# Nanobody substitutions against a Rhizoctonia solani DRBM domain-containing protein

The target was a DRBM domain-containing protein from Rhizoctonia solani.

Target sequence: MAFSANPNDFVMRLNNMLQAQGRLADLSWRETNTAVIGPAHGPEWTIAALINGQEYGWGTHRTKQGARHEAARMTLRNLEMIDMVDE

Starting nanobody: QVQLVESGGGVVQPGRSLRLSCAASGSISGLRPMGWYRQAPGKQRELVASIGIELGLTNYADSVKGRFTISRDNSKNTMYLQMNSLKPEDTAVYYCYADILVTGPSGGELAIQYWGQGTQVTVSS

Co-folded model of the target and the binder:
């Protein structure tokens, strides 16, 4: 690790959080190129982060990286809220 | 095969509230998250709020957090956005969307994203 990690790398932060909890193997991603019906134009990516098959975060973006980024951000937020209730 | 019908938009003064509704009909057995996007004149479309079907987990844009609440009716086919403490910067066309997961021709998963026609929300004095 020659350079410090980007603090906004939500995918890396999610992986690290789940690994620390022994839950990384429960994470999977659903990645789809989305057919859009309605006023939107052009293909977009829709990505969901699933933990034990349940959706914890999702995002739609023009790029796959952007969609995964948003899905990871949402997943981190939701996991933090759920873990706080366990206290 | 899926129709989304928005309602509840209008013109209101700053500080007032509106409640948007989105009714989904048709072949919705593969329904995944639903939500709201908005687009102001000259700006890019932005996510406002979304809600998951099974766990009920929510997501909000930072600009609306604490003021807007997304929810889903027990009837299961209608989503709401309660918009409190409205500000002029909330002025936009609000679009309901829903992701439908279906089985593709090869037996794999395929996503179809449906969007409503939009409802105008205008906040001005």
């Amino acid at each position: 690790m020659a350079f410090s990690a980007n603090p906004n790398d939500f995918v890396m932060r999610l992986n690290n959080m789940l690994q620390a909890q022994g839950r990384l193997a429960d994470l999977s991603w659903r990645e789809t190129n989305t057919a859009v019906i309605g006023p939107a134009h052009g293909p977009e990516w829709t990505i969901a982060a699933l933990i034990n098959g349940q959706e914890y975060g999702w995002g739609t973006h023009r790029t796959k990286q952007g969609a995964r980024h948003e899905a990871a951000r949402m997943t981190l937020r939701n996991l933090e809220m759920i873990d706080m209730v366990d206290e | 095969q899926v129709q989304l019908v928005e309602s509840g938009g209008g013109v209101v003064q700053p500080g007032r509230s509106l409640r948007l509704s989105c009714a989904a009909s048709g072949s919705i057995s593969g329904l995944r998250p639903m939500g709201w996007y908005r687009q102001a004149p000259g700006k890019q479309r932005e996510l406002v709020a979304s809600i998951g079907i099974e766990l009920g987990l929510t997501n909000y844009a930072d600009s609306v957090k604490g003021r807007f609440t997304i929810s889903r009716d027990n009837s299961k086919n209608t989503m709401y956005l309660q918009m409190n403490s409205l500000k002029p910067e909330d002025t936009a066309v609000y679009y309901c969307y829903a992701d439908i997961l279906v089985t593709g021709p090869s037996g794999g998963e395929l996503a179809i994203q449906y969007w409503g026609q939009g409802t105008q929300v205008t906040v001005s004095s």

All structures and binding outcomes here are computed predictions, not measurements.

## CDR2 and the ends of CDR3

The first design put histidine in place of the nanobody's Asn59 (numbered sequentially), a CDR2 residue resting against target Met74. Predicted binding was weaker, so the starting nanobody remained the template, the best design so far. With no reliable model of the complex, the cause was unclear.

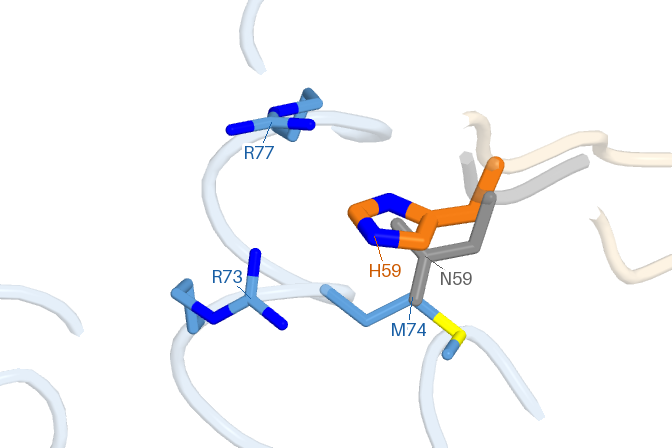
Histidine (orange) in place of Asn59 (gray), with target Arg73, Met74 and Arg77 (blue). Only one of the repeated predictions is pictured each time, with dashes for its possible hydrogen bonds; the discussion ignores those that don't recur across predictions.

Next came tyrosine in place of Thr58, methionine in place of Gln113 and leucine in place of Tyr114. Thr58 had grazed target Met74 and Asn78. In CDR3, Gln113 had touched target Thr34 and hydrogen-bonded to Thr60 and the backbone of Ala35 and Ile37, while Tyr114 lay against that isoleucine. The modelled interaction got weaker, and no dependable structure emerged to single out a culprit.

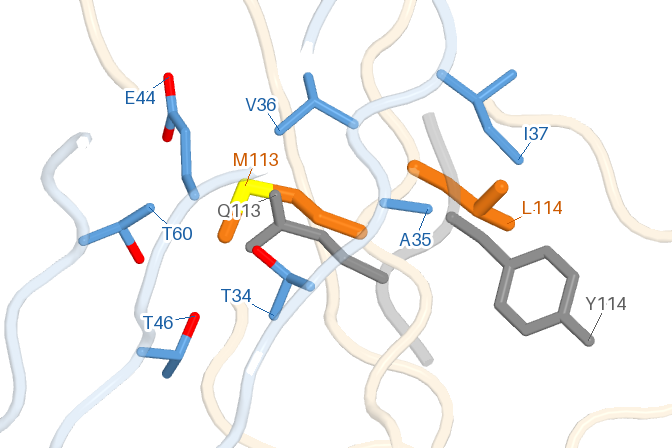
Methionine and leucine in place of Gln113 and Tyr114, with target Thr34, Ile37 and Thr60.

Arginine in place of Asn59, the neighbour of target Met74, was predicted to be harmful. Its placement was uncertain, though repulsion from nearby target Arg77 could have contributed.

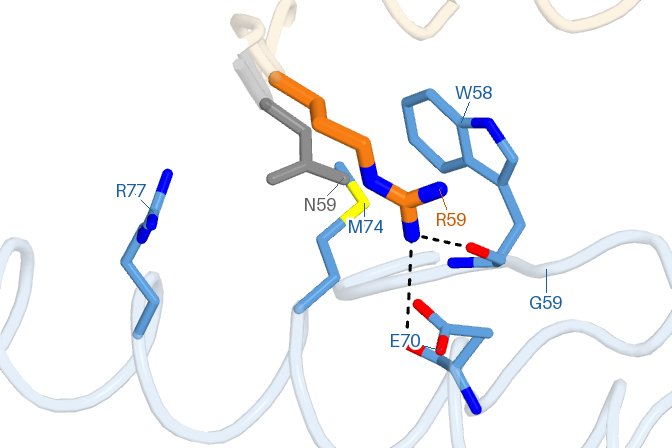
Arginine in place of Asn59, with target Glu70, Met74 and Arg77.

Another design combined lysine in place of Arg32, asparagine in place of Leu55 and lysine in place of Leu57. Arg32, in CDR1, had formed a salt bridge with target Glu55. Both CDR2 leucines had leaned on target Tyr56, the first also reaching Gln54 and the second Asn78. Predicted binding was far weaker, without a trustworthy arrangement of the chains. Stripping hydrophobic cover from the target's tyrosine was one plausible cause.

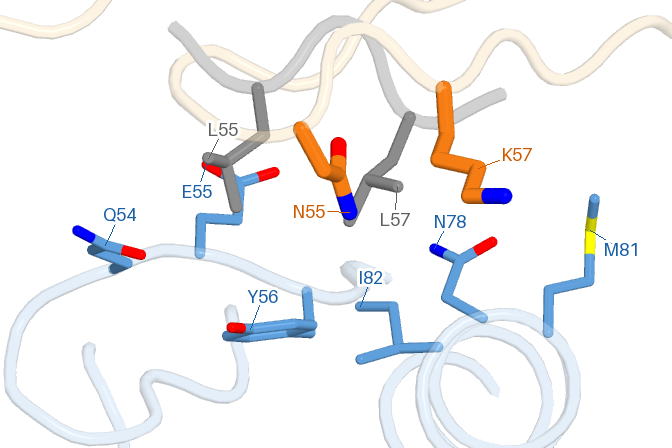
Asparagine and lysine in place of Leu55 and Leu57, with target Gln54, Tyr56 and Asn78.

With tryptophan in place of Tyr97, a CDR3 residue that had only brushed target Trp58, the modelled interaction got weaker. The larger ring may have lacked room, but the model was too uncertain to tell.

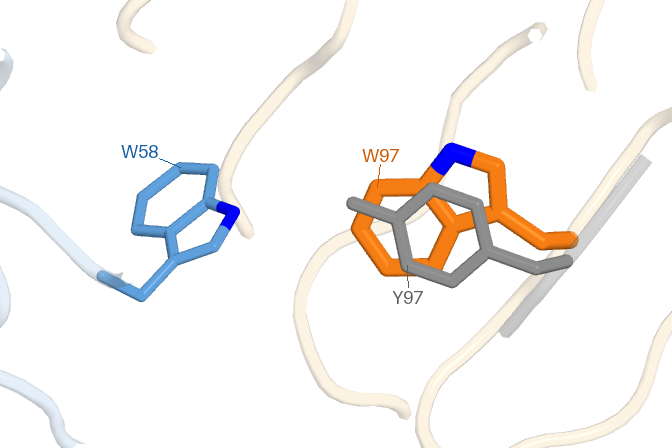
Tryptophan in place of Tyr97, with target Trp58.

## Around target Tyr56 and the neighbouring helix

Still on the starting template, one design placed phenylalanine in place of Leu57, valine in place of Ala111 and arginine in place of Gln113. The leucine had contacted target Tyr56 and Asn78, the alanine had skimmed target residues Thr32 to Ala35, and the glutamine had engaged target Thr34, Ala35, Ile37 and Thr60. Predicted binding was stronger, and this became the template.

Phe57 kept the leucine's partners and reached target Ile82. Val111 formed backbone hydrogen bonds with target Asn33 and Ala35 and nestled against Thr34 and Thr46, while Arg113 retained the bond to target Thr60. Elsewhere, binder Glu54 bonded to the backbone of target Glu55. Extra burial and backbone pairing probably outweighed two losses: binder Glu109's salt bridge to target Arg30 and binder Trp115's backbone bond to target Ile37.

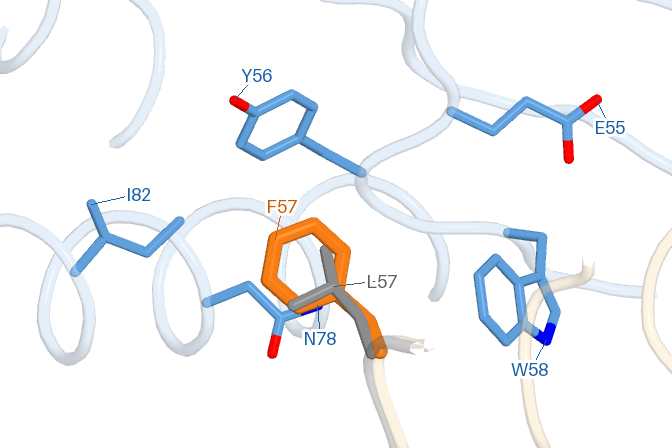
Phenylalanine in place of Leu57, with target Tyr56, Asn78 and Ile82.

Tyrosine in place of Phe57 added a hydroxyl to the ring lying among target Tyr56, Asn78 and Ile82. It was predicted to be harmful. No reliable contacts emerged, but burying a polar group without a partner could explain the cost.

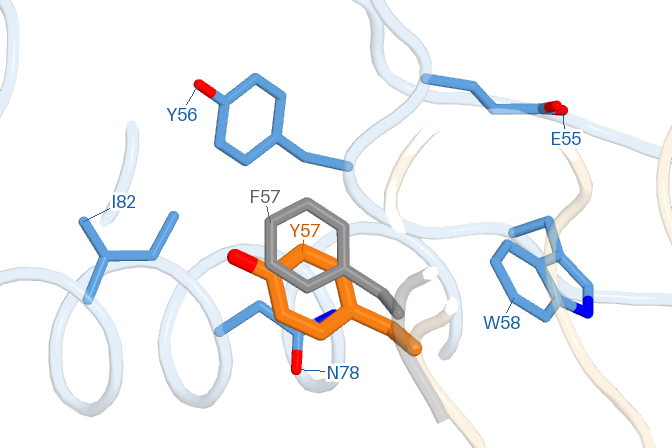
Tyrosine in place of Phe57, with target Tyr56, Asn78 and Ile82.

Isoleucine in place of Phe57, at the same patch, came with asparagine in place of Leu110, which had lightly touched target Thr32, Asn33 and Ala35. The modelled interaction got weaker. Ile57 still met target Tyr56 and Asn78 but missed Ile82, and Asn110 stayed peripheral. Shorter reach at position 57 seemed the likelier cause, although neither substitution was tried alone.

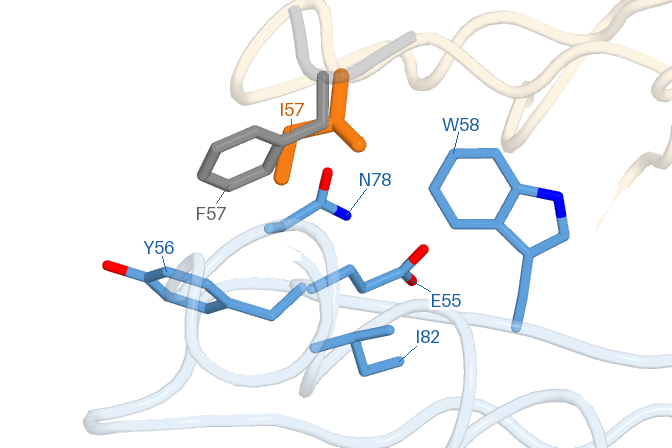
Isoleucine in place of Phe57, with target Tyr56, Asn78 and Ile82.

Leucine in place of Asn59 removed an amide that, in this template, touched target Met74 and hydrogen-bonded to target Arg77. Predicted binding was about the same, and the template kept its asparagine. Leu59 preserved the methionine contact, suggesting that a similarly sized, uncharged residue could manage without the hydrogen bond.

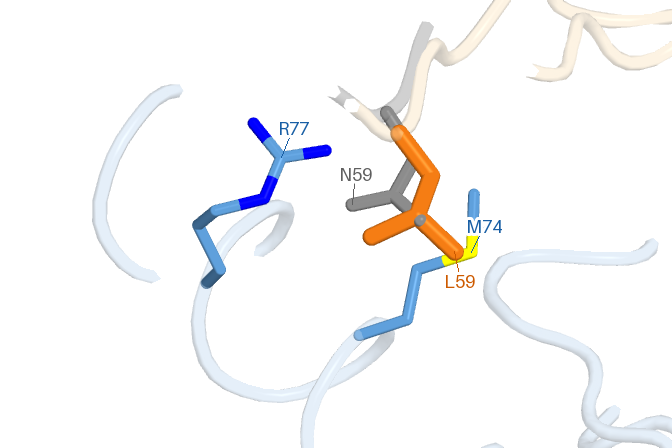
Leucine in place of Asn59, with target Met74 and Arg77.

## The target's sheet around Glu55 and Trp58

Proline in place of Ile51 altered a CDR2 residue with only glancing contact to target Trp58. Predicted binding was far weaker, and the complex could not be modelled with confidence. Proline lacks a backbone hydrogen-bond donor and may have distorted the strand supporting CDR2.

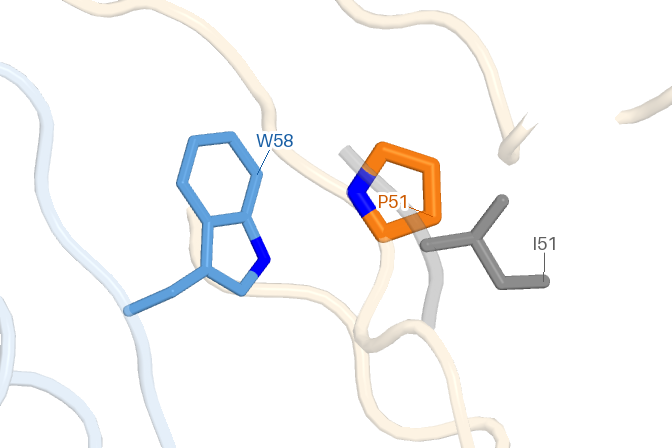
Proline in place of Ile51, with target Trp58.

Aspartate in place of Arg32 was paired with serine in place of Val111. The arginine had bridged to target Glu55, despite the like charge of target Arg30 nearby, and the valine had rested on target Thr34 and Thr46. Together they were predicted to be harmful. Asp32 now set a negative charge beside the glutamate. Ser111 kept the backbone bonds but traded both threonines for target Thr32. Either repulsion or poorer packing could have been responsible.

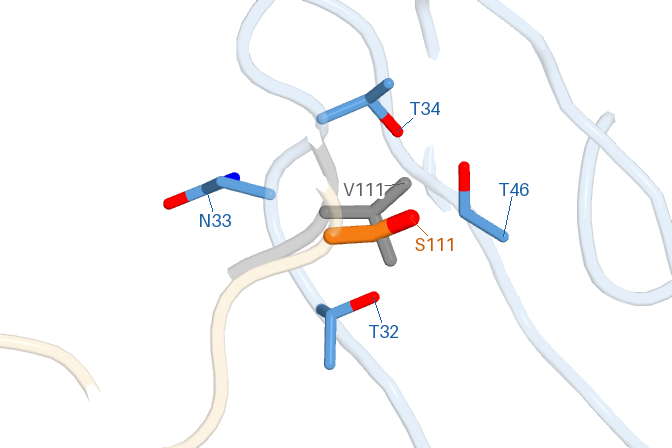
Serine in place of Val111, with target Thr32, Asn33, Thr34 and Thr46.

The following design carried tyrosine in place of Gly52, glutamine in place of Leu55 and valine in place of Glu109. Gly52 had grazed target Trp58, Leu55 had covered target Gln54 and Tyr56, and Glu109 had sat loosely by target Arg30, Thr32 and Asn33. The modelled interaction got weaker. No clear binding geometry emerged, leaving crowding or lost hydrophobic contact in CDR2 as guesses.

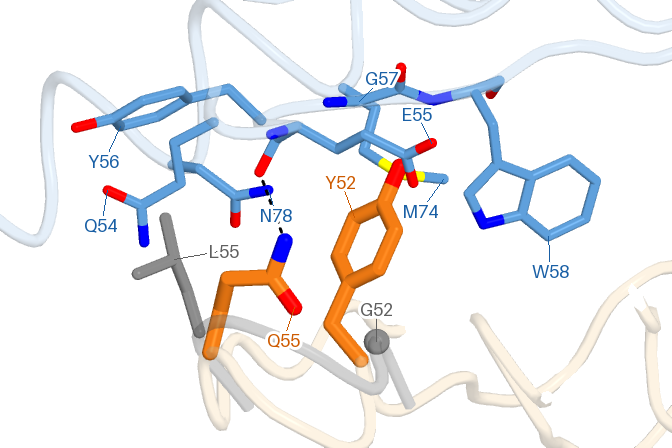
Tyrosine and glutamine in place of Gly52 and Leu55, with target Gln54, Tyr56 and Trp58.

Phenylalanine in place of Pro33, a CDR1 residue lying on target Trp58, accompanied isoleucine in place of Leu110, at the fringe of target Thr32, Asn33 and Ala35. Predicted binding was far stronger, and both substitutions entered the template.

Phe33 spanned target Thr46, Glu55 and Trp58. That tryptophan lost its contacts with binder Ser50, including a hydrogen bond, but gained one with binder Phe57. Because Ile110 remained marginal, broader aromatic coverage of the sheet was the likely explanation, though the pair was never separated.

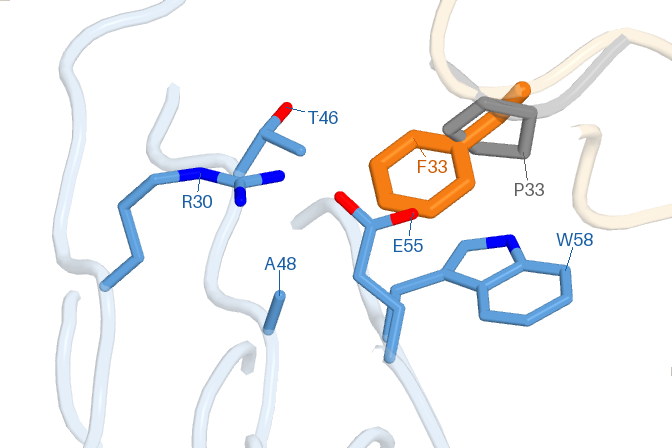
Phenylalanine in place of Pro33, with target Thr46, Glu55 and Trp58.

Tyrosine in place of Gly52, at the edge of target Trp58, was then tried alone. The modelled interaction got much weaker, with no credible docking arrangement. Both designs containing this tyrosine fitted the idea that the position needed glycine's small size or backbone freedom.

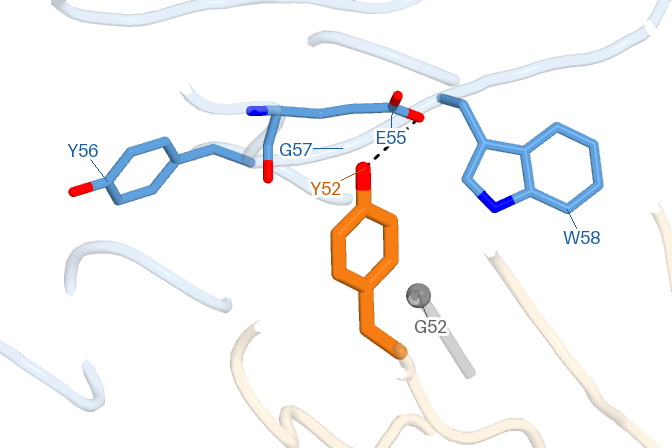
Tyrosine in place of Gly52, with target Glu55, Tyr56, Gly57 and Trp58.

Tyrosine in place of Arg32, isoleucine in place of Phe57 and phenylalanine in place of Leu101 came together. Arg32 had paired with target Glu55, Phe57 had touched target Tyr56, Trp58, Asn78 and Ile82, and Leu101 in CDR3 had lain along target Arg30. The combination was predicted to be very harmful. The new contacts were uncertain, but losing a salt bridge and an aromatic contact at once could account for it.

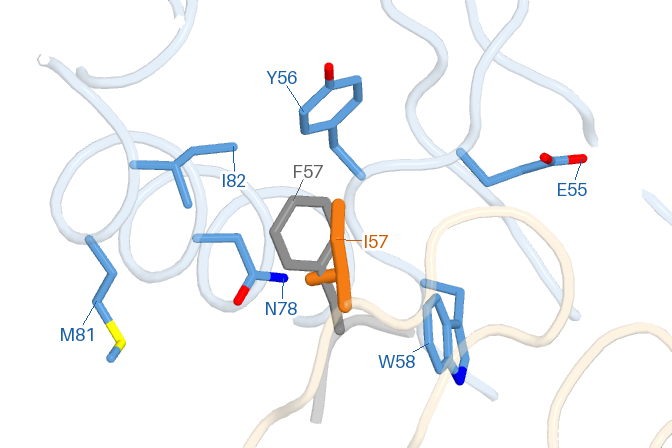
Isoleucine in place of Phe57, with target Tyr56, Trp58, Asn78 and Ile82.

## CDR3 along target Arg30 to Ile37

Asparagine in place of Leu55 was combined with glutamine in place of Arg113. The leucine had contacted target Gln54 and Tyr56, and the arginine had bonded to target Thr60 and the Ala35 backbone. Predicted binding was far weaker, and the chains had no reliable placement. Since glutamine had made similar bonds in the starting nanobody, suspicion fell more on the polar residue at 55, without proof.

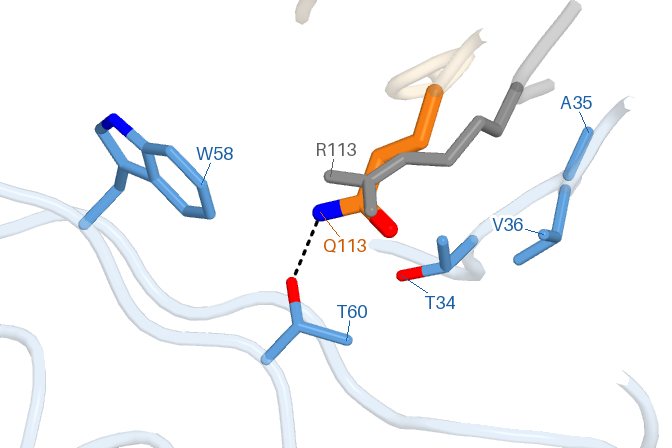
Glutamine in place of Arg113, with target Thr34, Ala35 and Thr60.

Tyrosine in place of Val111 enlarged a residue that had touched target Thr46 and paired with the backbone of target Asn33 and Ala35. The substitution was predicted to be helpful and was kept.

Tyr111 lay across target Arg30, Thr32, Thr46 and Ala48 and hydrogen-bonded to target Arg30 and Glu55. A backbone hydrogen bond with target Thr32 replaced the earlier pairing, and binder Glu109 regained its salt bridge to target Arg30. Tyrosine probably suited this spot because its ring could cover the sheet while its hydroxyl reached charged partners.

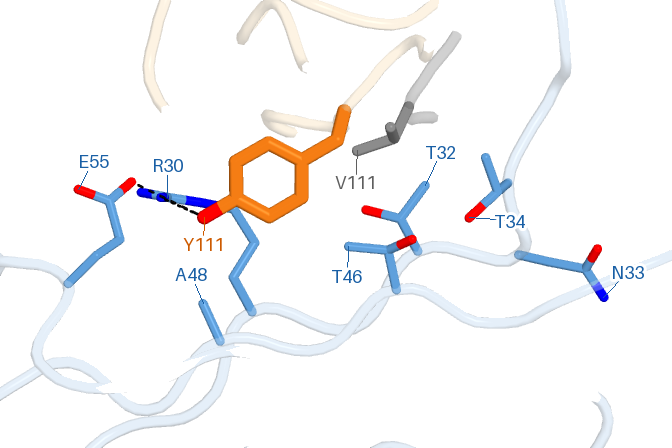
Tyrosine in place of Val111, with target Arg30, Thr32, Thr46, Ala48 and Glu55.

## The whole interface

That design was the best overall, with predicted binding far stronger than at the start. It carried the new residues Phe33, Phe57, Ile110, Tyr111 and Arg113.

Final nanobody: QVQLVESGGGVVQPGRSLRLSCAASGSISGLRFMGWYRQAPGKQRELVASIGIELGFTNYADSVKGRFTISRDNSKNTMYLQMNSLKPEDTAVYYCYADILVTGPSGGEIYIRYWGQGTQVTVSS

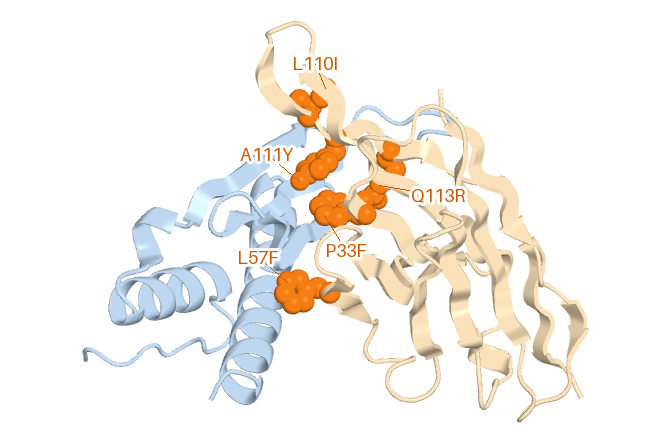
The final complex, with the target pale blue, the nanobody pale orange and its substituted side chains as orange spheres.

The predictions favor aromatic side chains at three binder positions: phenylalanine at 33 over target Trp58, phenylalanine at 57 between target Tyr56 and the helix bearing Ile82, and tyrosine at 111 reaching target Arg30 and Glu55. Only the tyrosine's gain came from a lone substitution. Around these, the models support keeping Arg32 opposite target Glu55, hydrophobic Leu55 on target Tyr56, and a hydrogen-bonding residue at 113 facing target Thr60, although that evidence came from combined changes. Asparagine or leucine at 59 suits target Met74 about equally.

The predictions argue against proline at 51, tyrosine at 52 or 57, histidine or arginine at 59, and tryptophan at 97. Less directly, they disfavor a negative charge at 32, polar residues at 55, and isoleucine or lysine at 57.